The binder, a 120-residue nanobody, covers a mixed surface on a Roadblock/LAMTOR2 domain-containing protein from Methanobacteriaceae: an acidic helix, a strand bearing hydrophobic side chains, and the loop that follows that strand.

Target sequence: MRPISEQICEVLEDMQERADIKESYVIRKDGLIFTSSNPHVKNQRIAAMSASLLEIGKKTLEDVGNDDLKRLLITGDKIQIIIMGFSSVALVCSMNSNTNTGMVFLRMKKAVEEIYDIMREAYGSDAI

Starting nanobody: QLQLVESGGGLVQPGGSLRLSCEASGFTFRRLQMAWYRQAPGKQRELVAFISNGGDTEYADSVKGRFTISRDNAKNTVYLQMNSLRPEDTAIYYCAKVWYSLENGISSYWGKGTPVTVSS

A model of the two together, with the target as the first chain:
Amino acid sequence: MRPISEQICEVLEDMQERADIKESYVIRKDGLIFTSSNPHVKNQRIAAMSASLLEIGKKTLEDVGNDDLKRLLITGDKIQIIIMGFSSVALVCSMNSNTNTGMVFLRMKKAVEEIYDIMREAYGSDAI
Amino acid sequence: QLQLVESGGGLVQPGGSLRLSCEASGFTFRRLQMAWYRQAPGKQRELVAFISNGGDTEYADSVKGRFTISRDNAKNTVYLQMNSLRPEDTAIYYCAKVWYSLENGISSYWGKGTPVTVSS
Repeated sequence: MRPISEQICEVLEDMQERADIKESYVIRKDGLIFTSSNPHVKNQRIAAMSASLLEIGKKTLEDVGNDDLKRLLITGDKIQIIIMGFSSVALVCSMNSNTNTGMVFLRMKKAVEEIYDIMREAYGSDAI
Repeated sequence: QLQLVESGGGLVQPGGSLRLSCEASGFTFRRLQMAWYRQAPGKQRELVAFISNGGDTEYADSVKGRFTISRDNAKNTVYLQMNSLRPEDTAIYYCAKVWYSLENGISSYWGKGTPVTVSS
């Protein structure tokens, strides 16, 4: 009945209220934004860059220690970005550099579980 | 479940003013990105004004300088102050929550609308 993008947007909005997150996106690993609470998406650049960074991070951990990637944290002087891959998609969150990332990690993990459940219910486990 | 209820529409003379209100319930209002759309008879629904959760605003060129969108998070309400009204502003005005989806681009959940008529 309700579009899954609306259901996922509600998860993103709730996560953003409970953590000091400025913007959030669910992206496909092929470099397209699937949904965002921000309606002013002008291009797919954040999704394309995030997908590439996930692949590099994954390959780096495989090469260095035969390990799996949990998440990426990108910290600048003004902003931070956290990227969590799950299944065929990823959750991307941006925040101020002074935001407590521990709290953000916890809220993102919960959001990922909820988004995964929404997608699995809509598409089935094999499709995602 | 989110509910959006518009009010404040009516009949007004050209050059007059109206203030539309949209009360939201069923979700945390301060997180929502909100917009006003309008649909005139025989025309497509068009964006009038947008307000982000942080208070940033954007306007359609046709209303810039005459209309003002604002929000009161304590009252879970978004407003559209419409000044210097013209007959071409006649439409049903809809409050909406907006977000992005790949399928639709800007996606919206609309209220039931409030009619505005500007005529002599």

Every structure and binding effect described here is predicted by computation, not measured. Residues are numbered sequentially rather than by an antibody scheme. Each mutant is made from, and compared with, the parent sequence, meaning the best design so far.

## Mutant 1: V98L

Binder V98, in CDR3, rests against P39 in the target loop. Incorporating V98L is predicted to boost affinity greatly, and the substitution is carried forward. Leucine keeps the proline contact, while binder I106 reaches target H40 and binder Y100 loses a backbone hydrogen bond to target T35. The longer side chain probably fills the space beside the proline ring more completely.

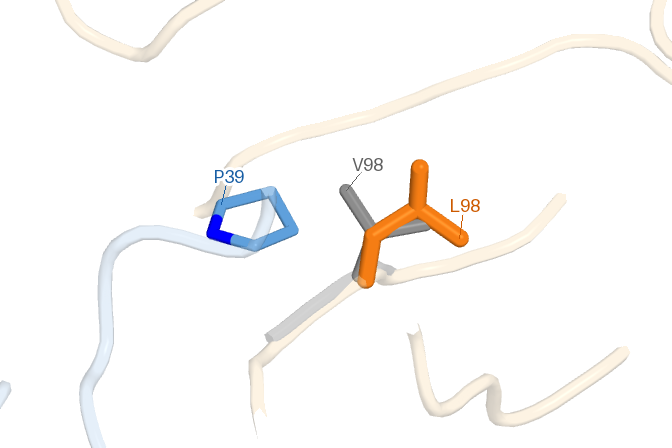
V98L beside target P39, with the old side chain gray, the new one orange and the target blue. Throughout, dashed lines are the polar contacts of just the one model drawn; the discussion ignores those that don't recur across predictions.

## Mutant 2: W99Y

In CDR3, W99 lies against S5, E6 and C9 of the target helix and hydrogen-bonds to S5. Upon W99Y, the complex is expected to form less readily, so tryptophan stays. Tyrosine touches the same residues without the hydrogen bond, suggesting that the indole's NH, its breadth or both matter.

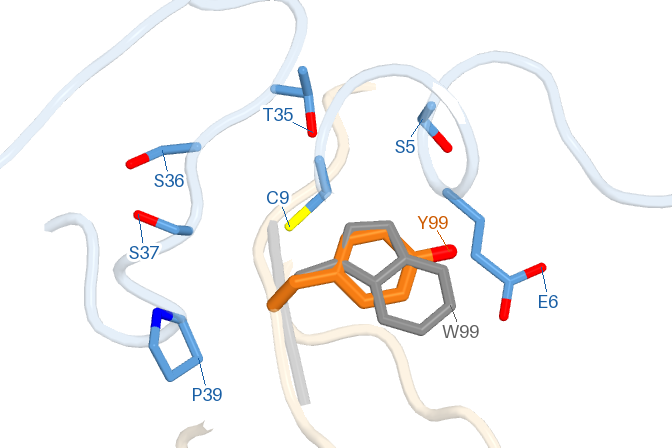
W99Y with target S5, E6, C9 and nearby residues.

## Mutant 3: W99S

W99S exchanges the same helix-bound tryptophan for a small polar residue. Predicted affinity for the target worsens sharply. The mutant cannot be placed reliably on the target, plausibly because a hydroxyl cannot stand in for a broad ring.

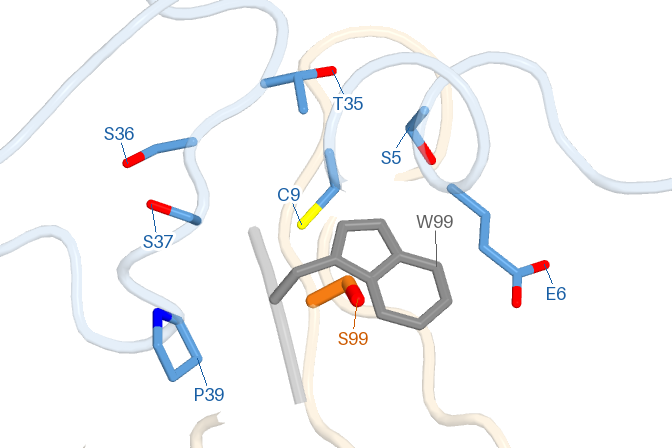
W99S, overlaid on the parent's pose, near target S5, E6 and C9.

## Mutant 4: Y100P

Binder Y100, also in CDR3, contacts target I33, S36, P39 and V41, hydrogen-bonds to Q44, and pairs its backbone with that of S36. When Y100P is introduced into the parent sequence, modelled binding declines steeply. No dependable binding geometry emerges. Proline lacks both the aromatic ring and a backbone NH, and either loss could be responsible.

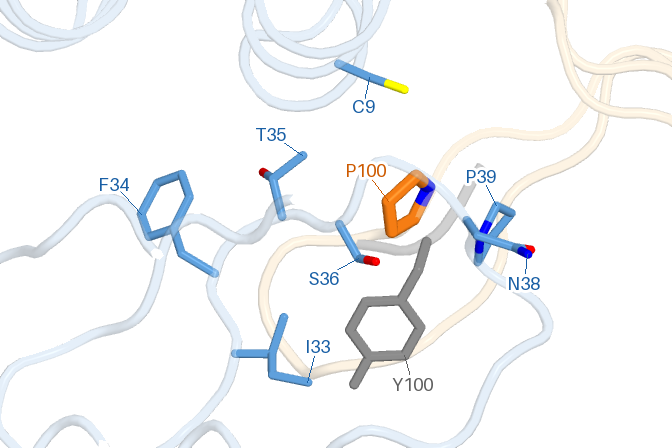
Y100P with target residues including I33, S36 and P39.

## Mutant 5: R30I

R30 of CDR1 lies against E17 on the target helix and forms a salt bridge with it. Incorporating R30I is predicted to reduce affinity, and arginine is retained. Isoleucine only grazes the glutamate, so the lost charge pair is the likely cost.

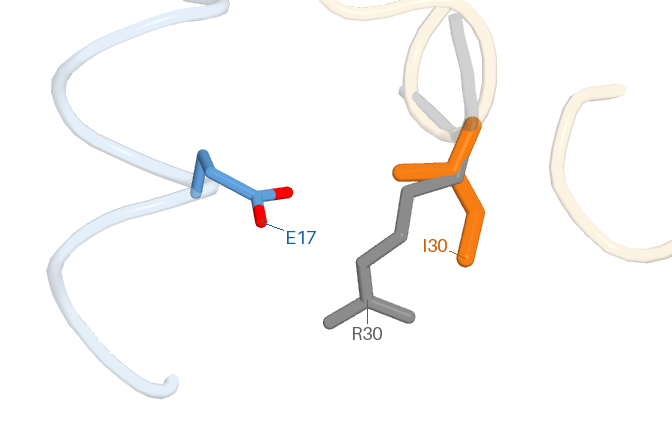
R30I beside target E17.

## Mutant 6: Y100S

Y100S removes the binder ring that spans target I33, S36, P39 and V41, while keeping a hydroxyl. Upon this substitution, the complex is expected to form far less readily. The binder's placement becomes uncertain. Because serine retains a backbone NH, the missing side-chain bulk seems the better explanation.

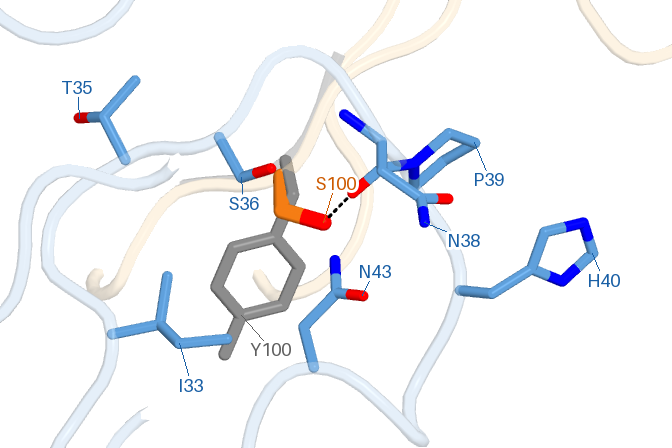
Y100S with target residues including I33, S36 and P39.

## Mutant 7: Y109S

Y109S shortens a residue at the end of CDR3 that only brushes target E6. Computed affinity is essentially maintained, and the parent sequence is unchanged. Serine makes equally slight contact, consistent with a peripheral position.

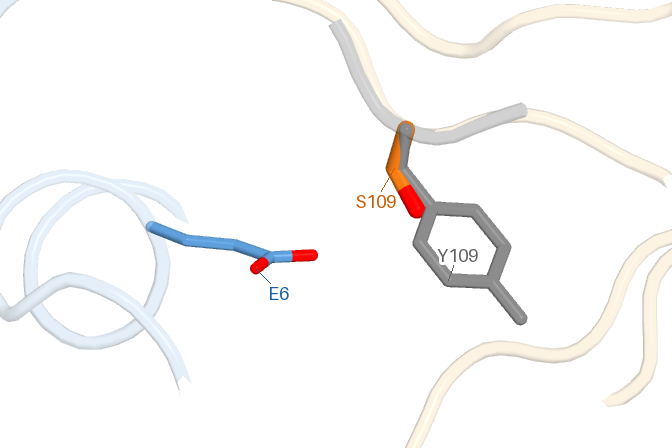
Y109S near target E6.

## Mutant 8: L102I

L102 of CDR3 sits against target R28, L32 and F34, with a main-chain hydrogen bond to F34. When L102I is introduced into the parent sequence, predicted binding holds steady, and leucine stays. Isoleucine preserves all these interactions, so this patch apparently accepts either branching pattern.

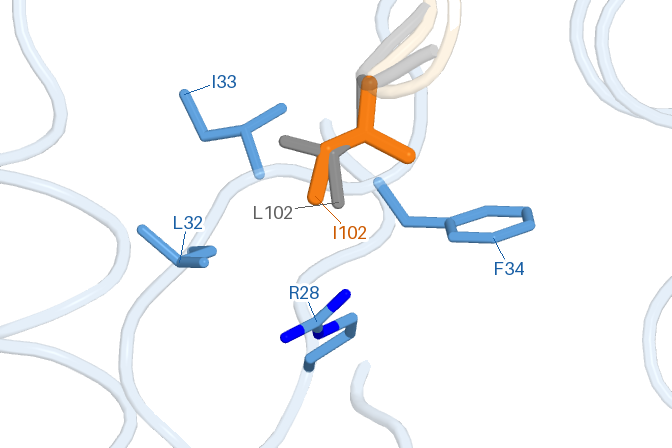
L102I with target R28, L32, I33 and F34.

## Mutant 9: W99F

W99F places a plain phenyl ring where the binder's tryptophan meets target S5, E6 and C9. Incorporating it is predicted to reduce affinity severely. Phenylalanine keeps these neighbors but loses the hydrogen bond to S5. Tyrosine does the same at a smaller cost, a difference the contacts do not explain, though some ring polarity may suit this site.

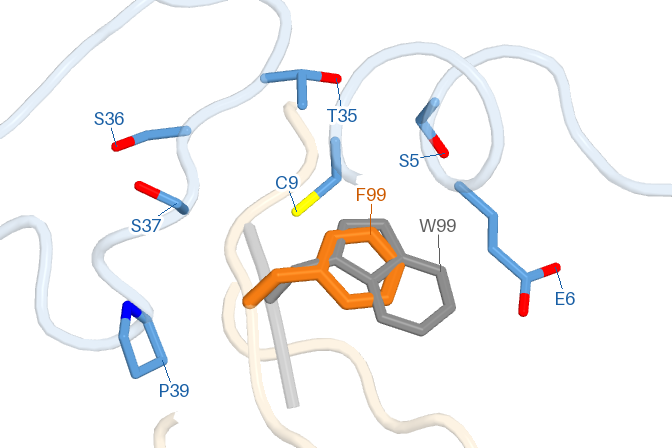
W99F with target S5, E6, C9 and nearby residues.

## Mutant 10: F50P

F50 of CDR2 leans on target P39 and H40. Upon F50P, the modelled complex forms about as readily, and the substitution is not adopted. Proline leaves P39 and scarcely reaches H40, which suggests that the phenyl ring's contacts contribute little.

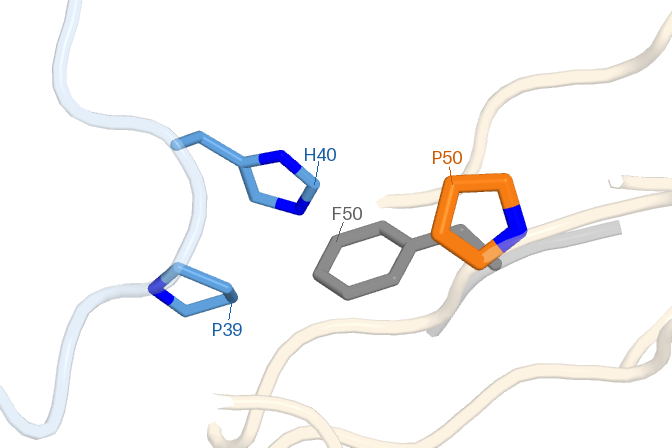
F50P beside target P39 and H40.

## Mutant 11: Q33Y

Q33Y puts an aromatic ring in CDR1, where glutamine touches target P39. Predicted affinity improves, and the substitution joins V98L in the parent sequence. Tyrosine extends along target S37, N38 and P39, and this wider coverage of the loop probably helps. Elsewhere, binder Q1 meets target R2, binder T28 meets target E13, and binder R31 hydrogen-bonds to the backbone of target I21.

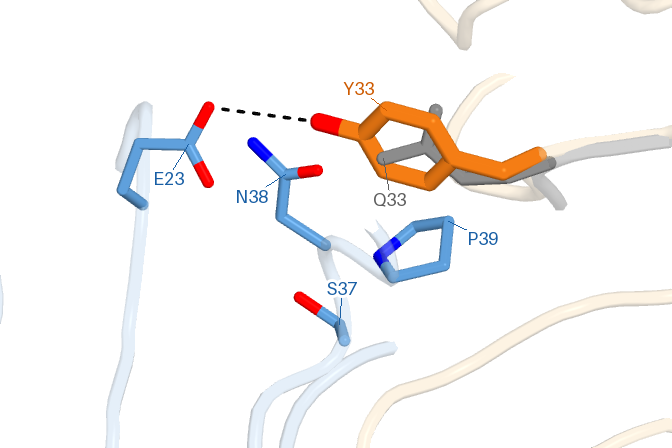
Q33Y with target E23, S37, N38 and P39.

## Mutant 12: Y100W

Binder Y100 now contacts target I33, T35, S36, P39 and V41 and still hydrogen-bonds to Q44. When Y100W is introduced into the parent sequence, computed binding holds steady, so tyrosine remains. Tryptophan keeps the backbone bond to target S36 and gains F34, but gives up the Q44 bond and the packing against T35 and S36. A large aromatic face may matter more than the hydroxyl.

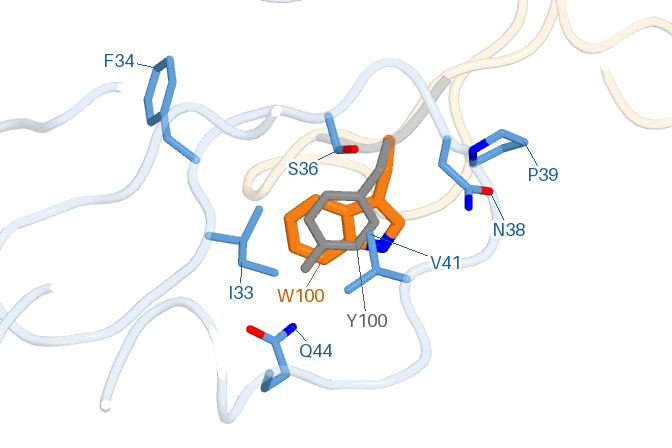
Y100W with target residues including I33, F34, P39 and Q44.

## Mutant 13: Y100L

Y100L sets an aliphatic side chain where the binder's tyrosine bridges the target's strand and loop. Incorporating it is predicted to reduce affinity. Leucine holds on to target S36, P39 and V41, including the backbone bond, but loses I33, T35 and Q44. It appears too small to span the site.

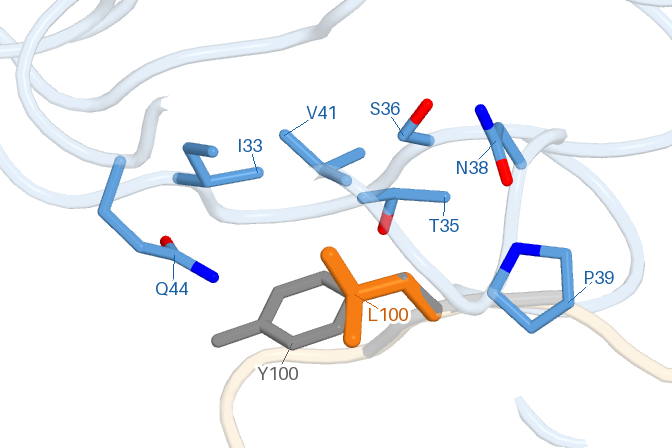
Y100L with target residues including I33, S36, V41 and Q44.

## Mutant 14: L32N

The binder's L32, in CDR1, rests against target E13. Upon L32N, the complex is expected to form much less readily. Asparagine hardly reaches that glutamate, while binder R31 gains contact with it and loses its bond to target I21. Binder Q1 also leaves target R2. A polar amide may unsettle CDR1 at a position suited to nonpolar groups.

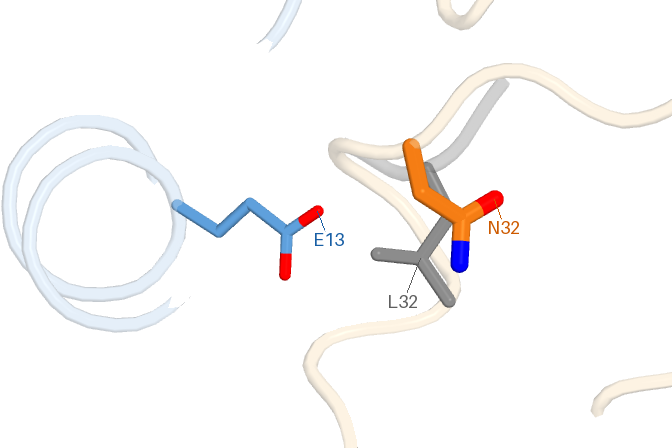
L32N beside target E13.

## Mutant 15: Y100D

Y100D brings a short, charged side chain to the binder position that touches target I33, T35, S36, P39 and V41. Predicted affinity worsens greatly. No trustworthy arrangement of the complex results. Aspartate lacks the ring's reach, and its charge is probably costly to bury among largely nonpolar neighbors.

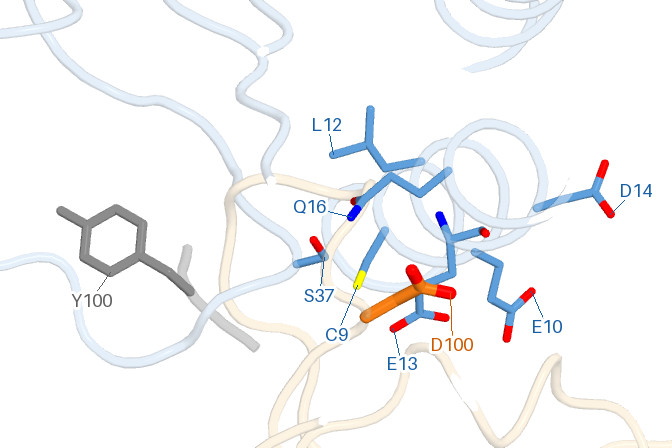
Y100D, overlaid on the parent's pose, with target residues including C9, E13 and S37.

## Mutant 16: E58H

E58 of CDR2 makes only glancing contact with target H40. When E58H is introduced into the parent sequence, modelled binding is about the same, and glutamate is kept. Histidine finds no consistent partner, so the position seems to lie outside the working interface.

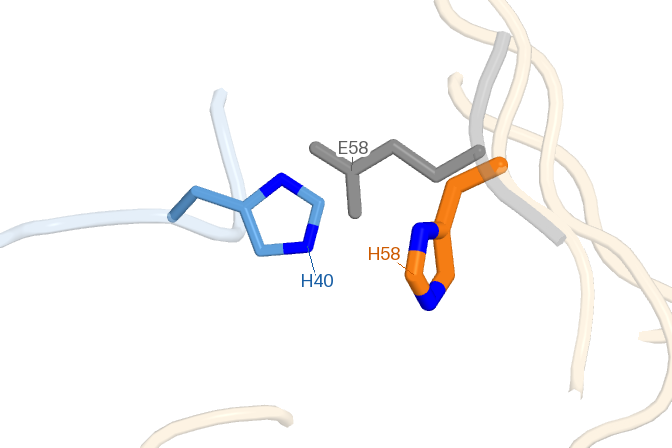
E58H near target H40.

## Mutant 17: L32A

L32A trims the CDR1 leucine that touches target E13 to a methyl group. Incorporating it is predicted to boost affinity, and the substitution is kept. Alanine has little contact with E13, which binder R31 now meets. Binder L2 gains target E6 as binder Q1 leaves target R2. The changes around E13 also occur with asparagine, so they cannot alone explain the gain. A small nonpolar residue may let CDR1 settle without burying an amide.

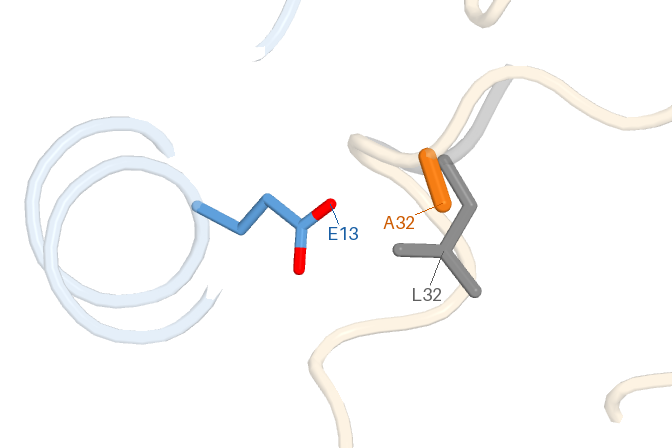
L32A beside target E13.

## The resulting interface

The best design combines L32A, Q33Y and V98L. It is predicted to bind far better than the starting nanobody, with a confidently modelled interface.

Final sequence: QLQLVESGGGLVQPGGSLRLSCEASGFTFRRAYMAWYRQAPGKQRELVAFISNGGDTEYADSVKGRFTISRDNAKNTVYLQMNSLRPEDTAIYYCAKLWYSLENGISSYWGKGTPVTVSS

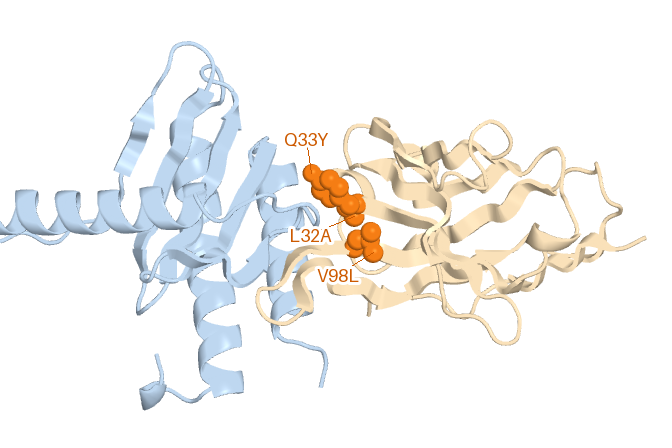
The whole final complex, with the target pale blue, the binder pale orange and side chains that differ from the start as orange spheres.

The predictions favor an interface centered on CDR3: leucine at binder position 98 against target P39, tryptophan at 99 on the helix, and a large aromatic residue, tyrosine or tryptophan, at 100 across the strand and loop. Leucine and isoleucine serve alike at binder position 102. In CDR1 they favor tyrosine at 33 along the target loop, alanine at 32, and arginine at 30, which joins binder R31 and K97 in pairing with the target's acidic residues.

Binder positions 50, 58 and 109 tolerate the substitutions tried. The changes to avoid, on these predictions, are a smaller residue at 99, a nonaromatic one at 100 (especially proline, serine or aspartate), asparagine at 32, and loss of the positive charge at 30.